Designing an antibody Fv against a DUF2508 family protein

The target is a DUF2508 family protein from Ligilactobacillus saerimneri.

Target sequence: MTKAGEGTKKEPTAIGSNIKHLQEKYSTKIEDWELIAKAHKLAIDTFDEPRDEFEMKNNAVIVSRYKLALDKIVYYKRLLAEVTDE

Starting design, with each chain numbered sequentially: VH: QVQLVQSGAEVKKPGASVKVSCKASGYTSDKYIDNWVRQATGQGLEWMGGMSLLLGMTGYAQKFQGRVTMTTNTAISTAYMELSSLRSEDTAVYYCVRTPLRLDGDRLIFQADPWGQGTLVTVSS VL: QSVLTQPPSASGTPGQRVTISCSGSSSKIRKVGVSWYQQLPGTAPKLLIYSNNKRPSGVPDRFSGSKSGTSASLAIGGLQSEDEADYYCAALFAFPGILWVFGGGTRLTVL

Predicted structure:
Amino acid sequence: MTKAGEGTKKEPTAIGSNIKHLQEKYSTKIEDWELIAKAHKLAIDTFDEPRDEFEMKNNAVIVSRYKLALDKIVYYKRLLAEVTDE
Amino acid sequence: QVQLVQSGAEVKKPGASVKVSCKASGYTSDKYIDNWVRQATGQGLEWMGGMSLLLGMTGYAQKFQGRVTMTTNTAISTAYMELSSLRSEDTAVYYCVRTPLRLDGDRLIFQADPWGQGTLVTVSS
Amino acid sequence: QSVLTQPPSASGTPGQRVTISCSGSSSKIRKVGVSWYQQLPGTAPKLLIYSNNKRPSGVPDRFSGSKSGTSASLAIGGLQSEDEADYYCAALFAFPGILWVFGGGTRLTVL
Repeated sequence: MTKAGEGTKKEPTAIGSNIKHLQEKYSTKIEDWELIAKAHKLAIDTFDEPRDEFEMKNNAVIVSRYKLALDKIVYYKRLLAEVTDE
Repeated sequence: QVQLVQSGAEVKKPGASVKVSCKASGYTSDKYIDNWVRQATGQGLEWMGGMSLLLGMTGYAQKFQGRVTMTTNTAISTAYMELSSLRSEDTAVYYCVRTPLRLDGDRLIFQADPWGQGTLVTVSS
Repeated sequence: QSVLTQPPSASGTPGQRVTISCSGSSSKIRKVGVSWYQQLPGTAPKLLIYSNNKRPSGVPDRFSGSKSGTSASLAIGGLQSEDEADYYCAALFAFPGILWVFGGGTRLTVL
């Protein structure tokens, strides 16, 4: 039995509008971190043997950022799922 | 649509510096690479350098290392390229190119279009 | 070296098919997308092909691209007089930072 006053369609509530905004925020964060991950993966796939210690450290920074991006993707996918499953 | 508008033509003496600006207009995001490419009269395209705040990446072509500085002011959507110790062979048209970053499936897309209108820098004594 | 080599010139007659090659000297070219630019005299370059074989909106389908190993190719079918321009291949890398490599360019003459 539907609630009185809602008829045949449902208007967004303030709580529903907050959920939609969080969903959009988390989806945007996922897209950003996926771009970062792909760009850093491309860099990793094109590494040469490092010529000196500076290049070696720079390559390590790129690998670390790739791993961070993968962690961020998992994190925001979890947040998106939690907001969506309630 | 993104449109890139560059600062006007400049005439410089050898040994001076030049700073070219590139303002993006229209709605933009922080998902891009800003590149600078130059072209001397009758010559090919020569990449000078590029940077992306989102990616945390920067690169300068070896030929310009130590003479070129690229910066950005995100508050006014403007990128800058400064070239120092100018020589006559630096006479060229300088283009900015903002390359949006996108995924098409699992593939990273670099779609560098449009370019700025170009800035003629003339270095003569 | 991440050099892209193009023939300095190419030619054809209206209606013909012309192919412009782009040979990469580095194995890294296999792992990145190749793009092609058209530059009409006195104008900024215009994107023609990205990601080896994709056309942006507004580019006629008589322009096509391909890539095999470290070599890429631009094909122009149904050649027209307005196709007379300079053509550049390019590849953008992100190692050990941003690096954008251009070929030397090919001047296409329509006879």

All structures and binding effects here are computational predictions, and none has been measured experimentally.

1. How does light-chain p.Val32Glu compare with the starting design? Prediction: The two rank about level, and the starting design stays. Val32 in CDR-L1 rests against target Leu42, whereas glutamate finds no lasting partner. The binder shifts, and light-chain Phe95 gains contacts that may offset those lost by the heavy chain.

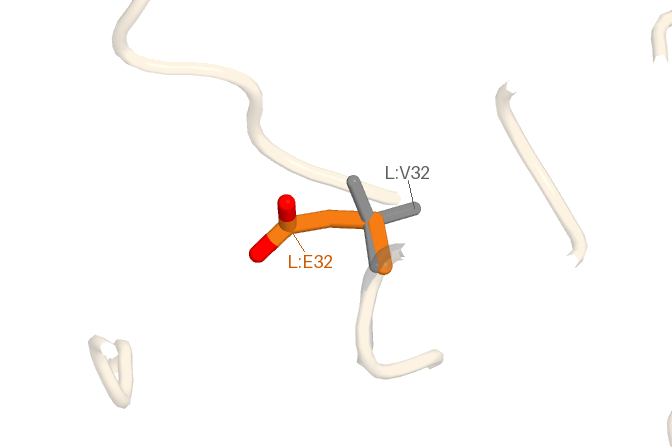
Light-chain p.Val32Glu, with the old binder overlaid on the new pose, shows the old side chain in gray and the new in orange; target residues, blue elsewhere, are too distant to draw. These views use one predicted model apiece and draw its polar contacts as dashes; a bond that most other predictions lack is treated as absent in the text.

2. What happens with heavy-chain p.Leu54Gly/p.Leu101Glu? Prediction: The mutant ranks far lower and is dropped. Leu54 in CDR-H2 covers target Ile36, and Leu101 in CDR-H3 covers target Leu35. After the mutations, no reliable binding arrangement emerges. Uncovering this hydrophobic stretch of helix is a likely cause, though the two effects cannot be separated here.

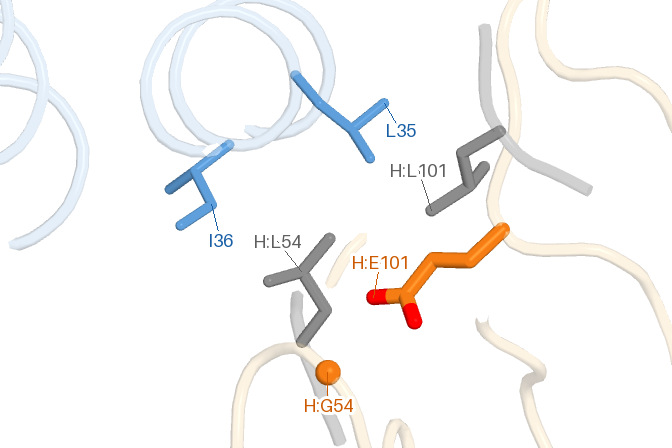
Heavy-chain p.Leu54Gly/p.Leu101Glu is shown with target Leu35 and Ile36.

3. What does heavy-chain p.Leu54Thr do alone? Prediction: It ranks far lower and is discarded. With threonine replacing the leucine that meets target Ile36, the binder cannot be placed with confidence. Threonine is shorter and more polar, suggesting that this position needs hydrophobic reach.

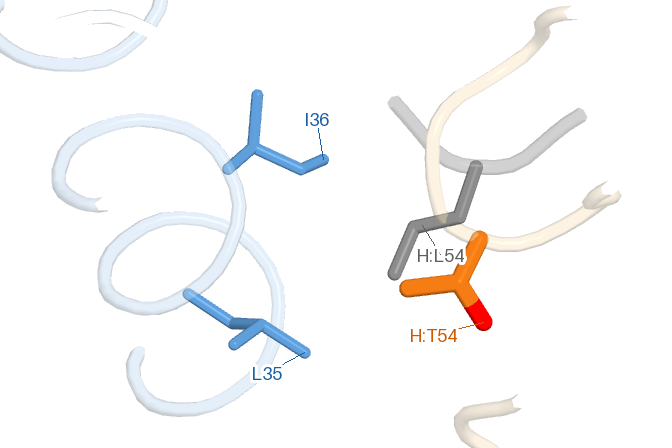
Heavy-chain p.Leu54Thr appears beside target Leu35 and Ile36.

4. How does heavy-chain p.Leu54Gln/p.Gly56Lys fare? Prediction: This pair ranks far lower, leaving the starting design in place. Originally, Leu54 touches target Ile36 and Gly56 makes a backbone hydrogen bond with target Arg65; the mutant's placement is uncertain. Polar glutamine may suit the hydrophobic patch poorly, and lysine may crowd or repel the arginine.

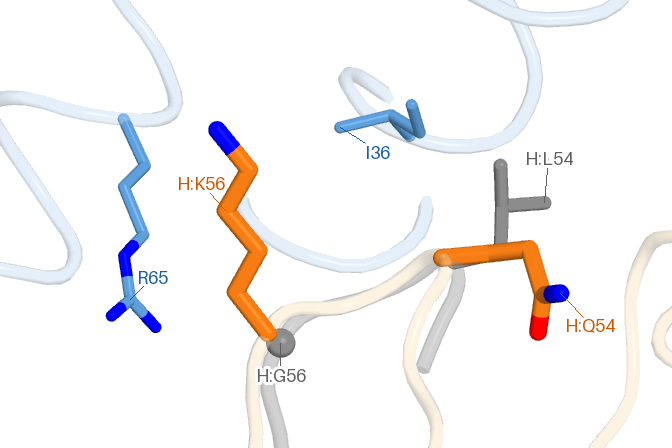
Heavy-chain p.Leu54Gln/p.Gly56Lys is drawn with target Ile36 and Arg65.

5. What follows from light-chain p.Phe95Gln/p.Pro96Ser? Prediction: The mutant ranks higher and becomes the best design so far. In CDR-L3, position 95 trades packing against target Ala43, Thr46 and Phe47 for a hydrogen bond to target Asp48. Where proline only grazes target Asn58 and Ile62, Ser96 forms a backbone hydrogen bond with Asn58 and also bonds to Asn59. Light-chain Ala94 now meets target Ala43, while heavy-chain Asp106 loses its bond to target Lys38. Better polar pairing may explain the gain, but neither mutation is tested alone.

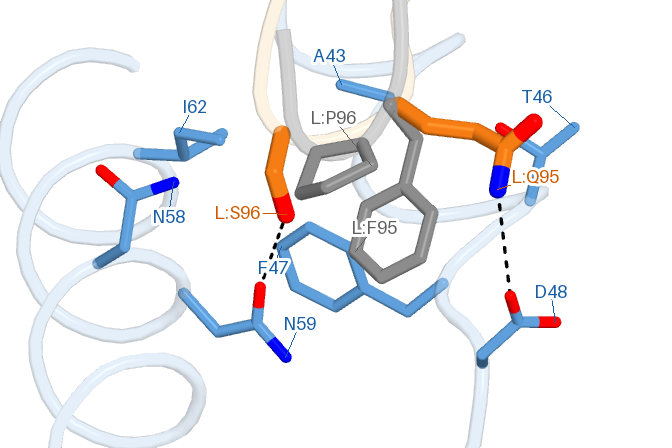
Light-chain p.Phe95Gln/p.Pro96Ser is shown among target Ala43, Thr46, Phe47, Asp48, Asn58, Asn59 and Ile62.

6. Where does heavy-chain p.Leu55Asp rank? Prediction: It ranks lower than the best design so far and is not kept. Leu55 in CDR-H2 lies against target Ile36 and Ala39; aspartate retains only Ile36, and the binder shifts. A charge is probably costly on this nonpolar surface.

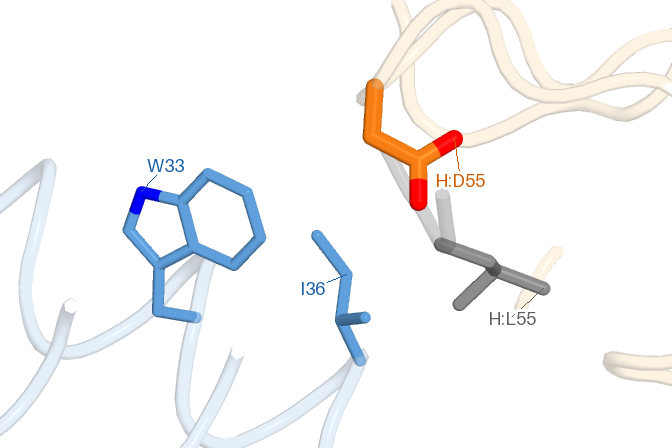
Heavy-chain p.Leu55Asp appears with target Trp33 and Ile36, the old binder overlaid on the new pose.

7. What is the effect of heavy-chain p.Leu55Gly/p.Leu108Val? Prediction: Ranking far lower, the mutant is set aside. Leu55 contacts target Ile36 and Ala39, while Leu108 in CDR-H3 contacts target Lys38 and Ala39. Shrinking both yields no dependable model of the complex, perhaps because too little packing remains around that alanine.

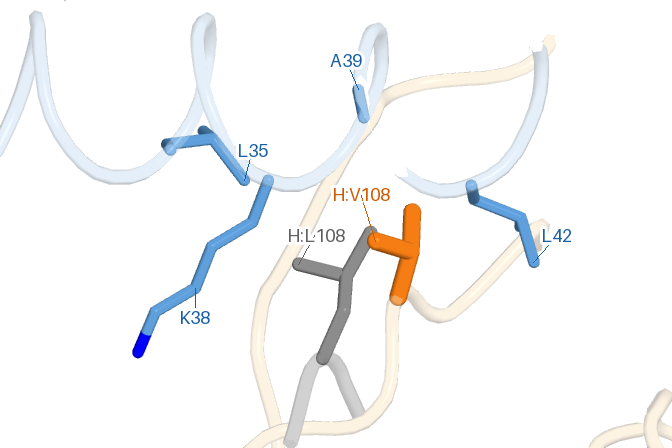
Heavy-chain p.Leu108Val is drawn with target Leu35, Lys38, Ala39 and Leu42.

8. How does heavy-chain p.Arg102His/p.Asp106Ser compare? Prediction: The ranking is essentially unchanged, and neither mutation is kept. Before and after, these CDR-H3 positions only brush the target, 102 at Leu35 and 106 at Lys38. Such marginal contact may explain the tolerance.

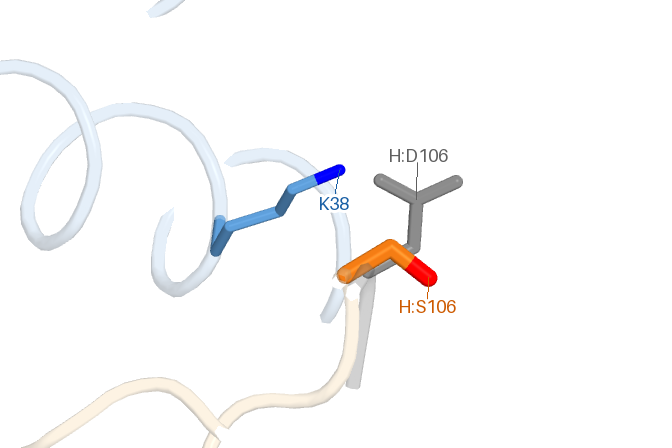
Heavy-chain p.Asp106Ser is shown beside target Lys38.

9. What does heavy-chain p.Phe110Leu do? Prediction: The mutant ranks lower, so Phe110 stays. This CDR-H3 ring rests on target Leu42, but leucine holds no persistent contact. Other heavy-chain contacts with target Glu34, Leu35 and Lys38 also disappear. Hydrophobicity alone seems insufficient here; the ring's size or shape may support the loop.

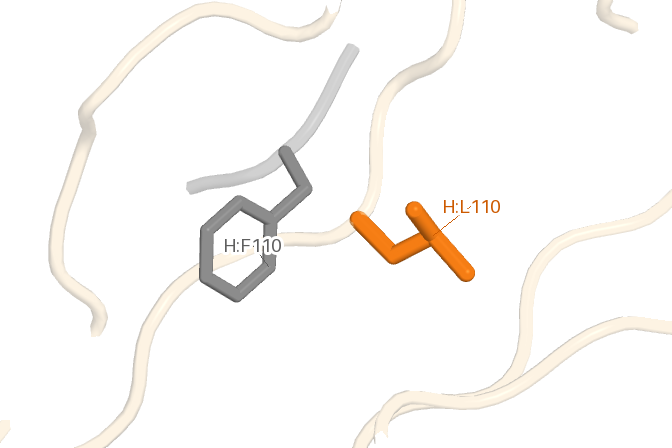
Heavy-chain p.Phe110Leu is shown with the old binder overlaid on the new pose and no target residue near enough to draw.

10. What comes of heavy-chain p.Leu55Trp/light-chain p.Lys28Phe? Prediction: The combination ranks far lower and is dropped. Leu55 fits against target Ile36 and Ala39. Lys28 in CDR-L1 touches target Thr46, hydrogen-bonds to its backbone and forms a salt bridge with target Asp48. The mutant has no trustworthy placement. Tryptophan may be too bulky, and phenylalanine cannot supply lysine's polar bonds, so either could be responsible.

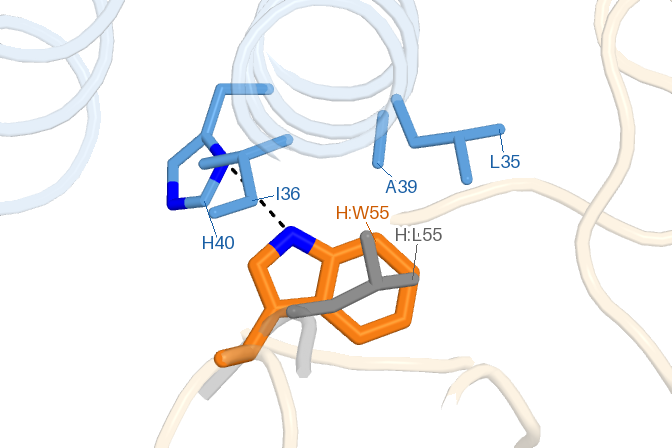
Heavy-chain p.Leu55Trp appears among target Leu35, Ile36, Ala39 and His40.

11. How does heavy-chain p.Leu54Phe fare? Prediction: It ranks higher and is carried forward. Phenylalanine touches target Asp32, Leu35 and Ile36, just as leucine does by this stage, while heavy-chain Leu101 loses contact with target Leu35. The larger ring may cover the same patch more fully, which fits the much lower rankings of mutants carrying glycine, threonine or glutamine here.

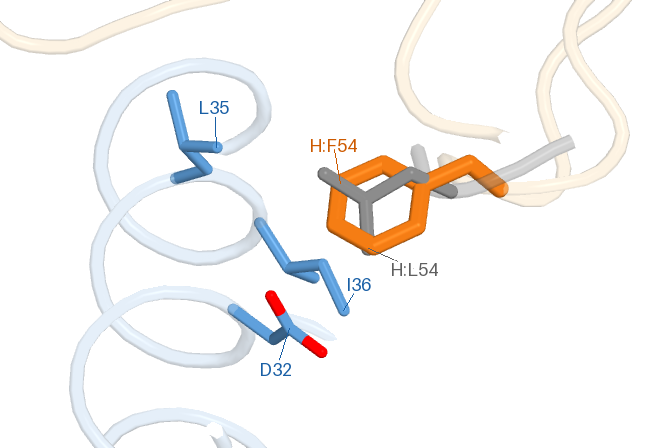
Heavy-chain p.Leu54Phe is drawn with target Asp32, Leu35 and Ile36.

12. What happens with light-chain p.Lys28Tyr/p.Ser96Leu? Prediction: This mutant ranks lower and is not adopted. Tyrosine loses lysine's hold on target Thr46 and Asp48. Leu96 gives up serine's hydrogen bonds with target Asn58 and Asn59 and, as the binder shifts, settles against target Ala39, His40 and Ala43. The new packing apparently does not repay the lost polar bonds, though each mutation's share is unknown.

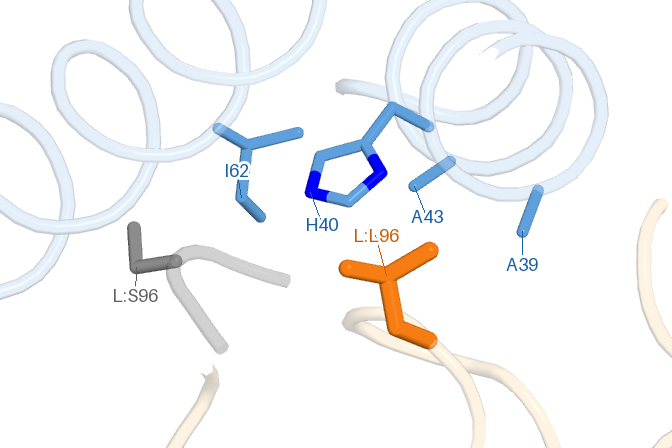
Light-chain p.Ser96Leu appears with target Ala39, His40, Ala43 and Ile62, the old binder overlaid on the new pose.

13. Where does heavy-chain p.Arg102Phe/light-chain p.Ala94Leu rank? Prediction: It ranks higher, and both mutations join the best design so far. In CDR-L3, Leu94 keeps alanine's contact with target Ala43, reaches target Ala39 and adds a backbone hydrogen bond with target Thr46. Heavy-chain position 102 still only skims target Leu35. Heavy-chain Leu101 regains that leucine, while heavy-chain Leu55 loses target Ile36. Fuller packing may help, but the gain cannot be assigned to one mutation.

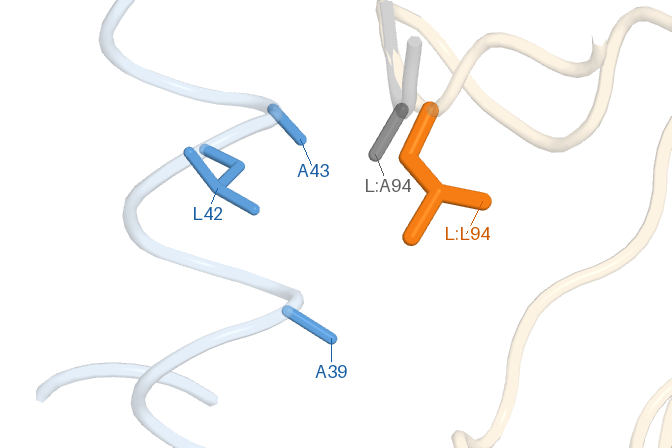
Light-chain p.Ala94Leu is shown with target Ala39, Leu42 and Ala43.

14. What follows from heavy-chain p.Phe102Tyr/light-chain p.Leu94Ala? Prediction: The mutant ranks about the same, so Phe102 and Leu94 remain. Tyrosine grazes target Leu35 as phenylalanine does. Ala94 keeps target Ala43 but loses Ala39 and Thr46, while other binder residues regain contacts with target Ile36, Leu42 and Thr46. Leu94 thus appears dispensable in this setting, and an aromatic ring at 102 may matter in a way the contacts do not reveal.

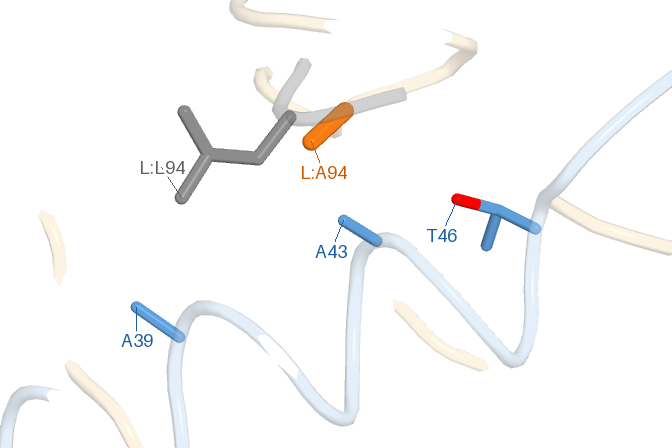
Light-chain p.Leu94Ala is drawn with target Ala39, Ala43 and Thr46.

15. What is the effect of light-chain p.Ser96Lys? Prediction: The ranking holds about steady, and serine is retained. Ser96 touches target Glu55 and hydrogen-bonds with target Asn58 and Asn59. Lysine instead forms salt bridges with target Asp48 and Glu55, but approaches the positively charged target Arg51. These gains and costs may roughly cancel.

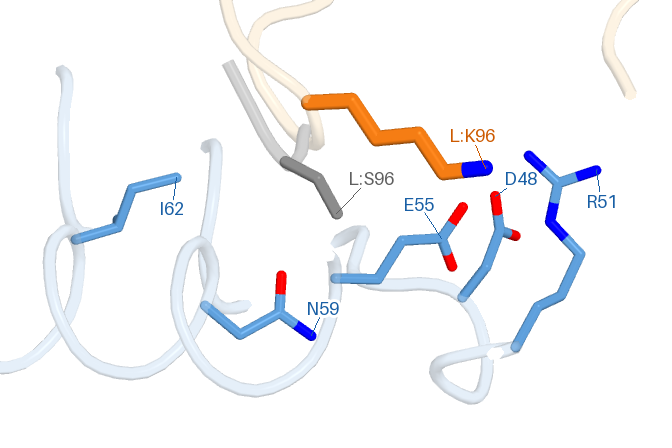
Light-chain p.Ser96Lys appears among target Asp48, Arg51, Glu55, Asn59 and Ile62.

16. How does light-chain p.Leu99Gly compare? Prediction: It ranks on a par with the best design so far and is not kept. Neither residue at this CDR-L3 position consistently meets the target, which may explain the tolerance. Contacts rearrange nearby: light-chain Gln95 picks up target Thr46 and Asp48, while light-chain Lys28 loses its packing against Thr46.

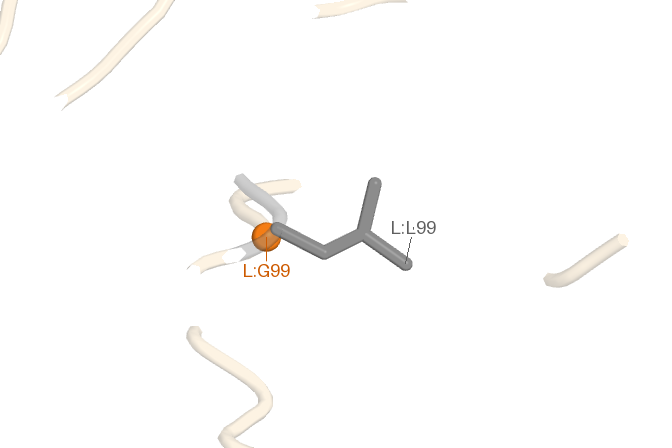
Light-chain p.Leu99Gly is shown with no target residue close enough to draw.

The best design overall is mutant 13, which carries heavy-chain p.Leu54Phe/p.Arg102Phe and light-chain p.Ala94Leu/p.Phe95Gln/p.Pro96Ser. It ranks far higher than the starting design, and its interface is predicted with confidence.

Final design: VH: QVQLVQSGAEVKKPGASVKVSCKASGYTSDKYIDNWVRQATGQGLEWMGGMSLFLGMTGYAQKFQGRVTMTTNTAISTAYMELSSLRSEDTAVYYCVRTPLFLDGDRLIFQADPWGQGTLVTVSS VL: QSVLTQPPSASGTPGQRVTISCSGSSSKIRKVGVSWYQQLPGTAPKLLIYSNNKRPSGVPDRFSGSKSGTSASLAIGGLQSEDEADYYCAALFLQSGILWVFGGGTRLTVL

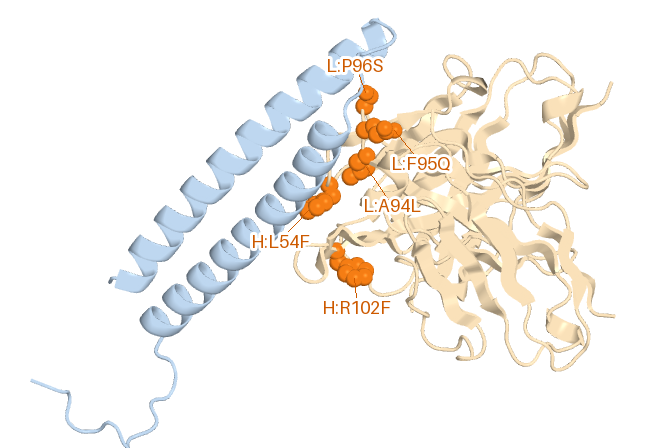
The whole final complex shows the target in pale blue and the binder in pale orange, with side chains that differ from the start as orange spheres.

The predictions favor hydrophobic coverage of the target helix around Leu35, Ile36, Ala39 and Ala43. The clearest preference is for a large nonpolar side chain at heavy-chain position 54, where phenylalanine ranks highest of those tried. Heavy-chain leucines 55, 101, 103 and 108 extend the packing, and heavy-chain Met57 meets target His40 and Ile62. Light-chain position 94 appears to accept leucine or alanine. Phenylalanine is favored over leucine at heavy-chain position 110, although it is not among the final design's steady contacts.

Around this core, the predictions favor polar partners: heavy-chain Lys31 for target Asp32, light-chain Lys28 for target Asp48, and light-chain Ser96 for target Asn58 and Asn59, with lysine a comparable choice at 96. They disfavor small or polar residues at heavy-chain position 54 and a negative charge at 55. Glycine or tryptophan at heavy-chain position 55, aromatic replacements for light-chain Lys28, and leucine at light-chain position 96 also look unfavorable, although that evidence comes only from paired mutations.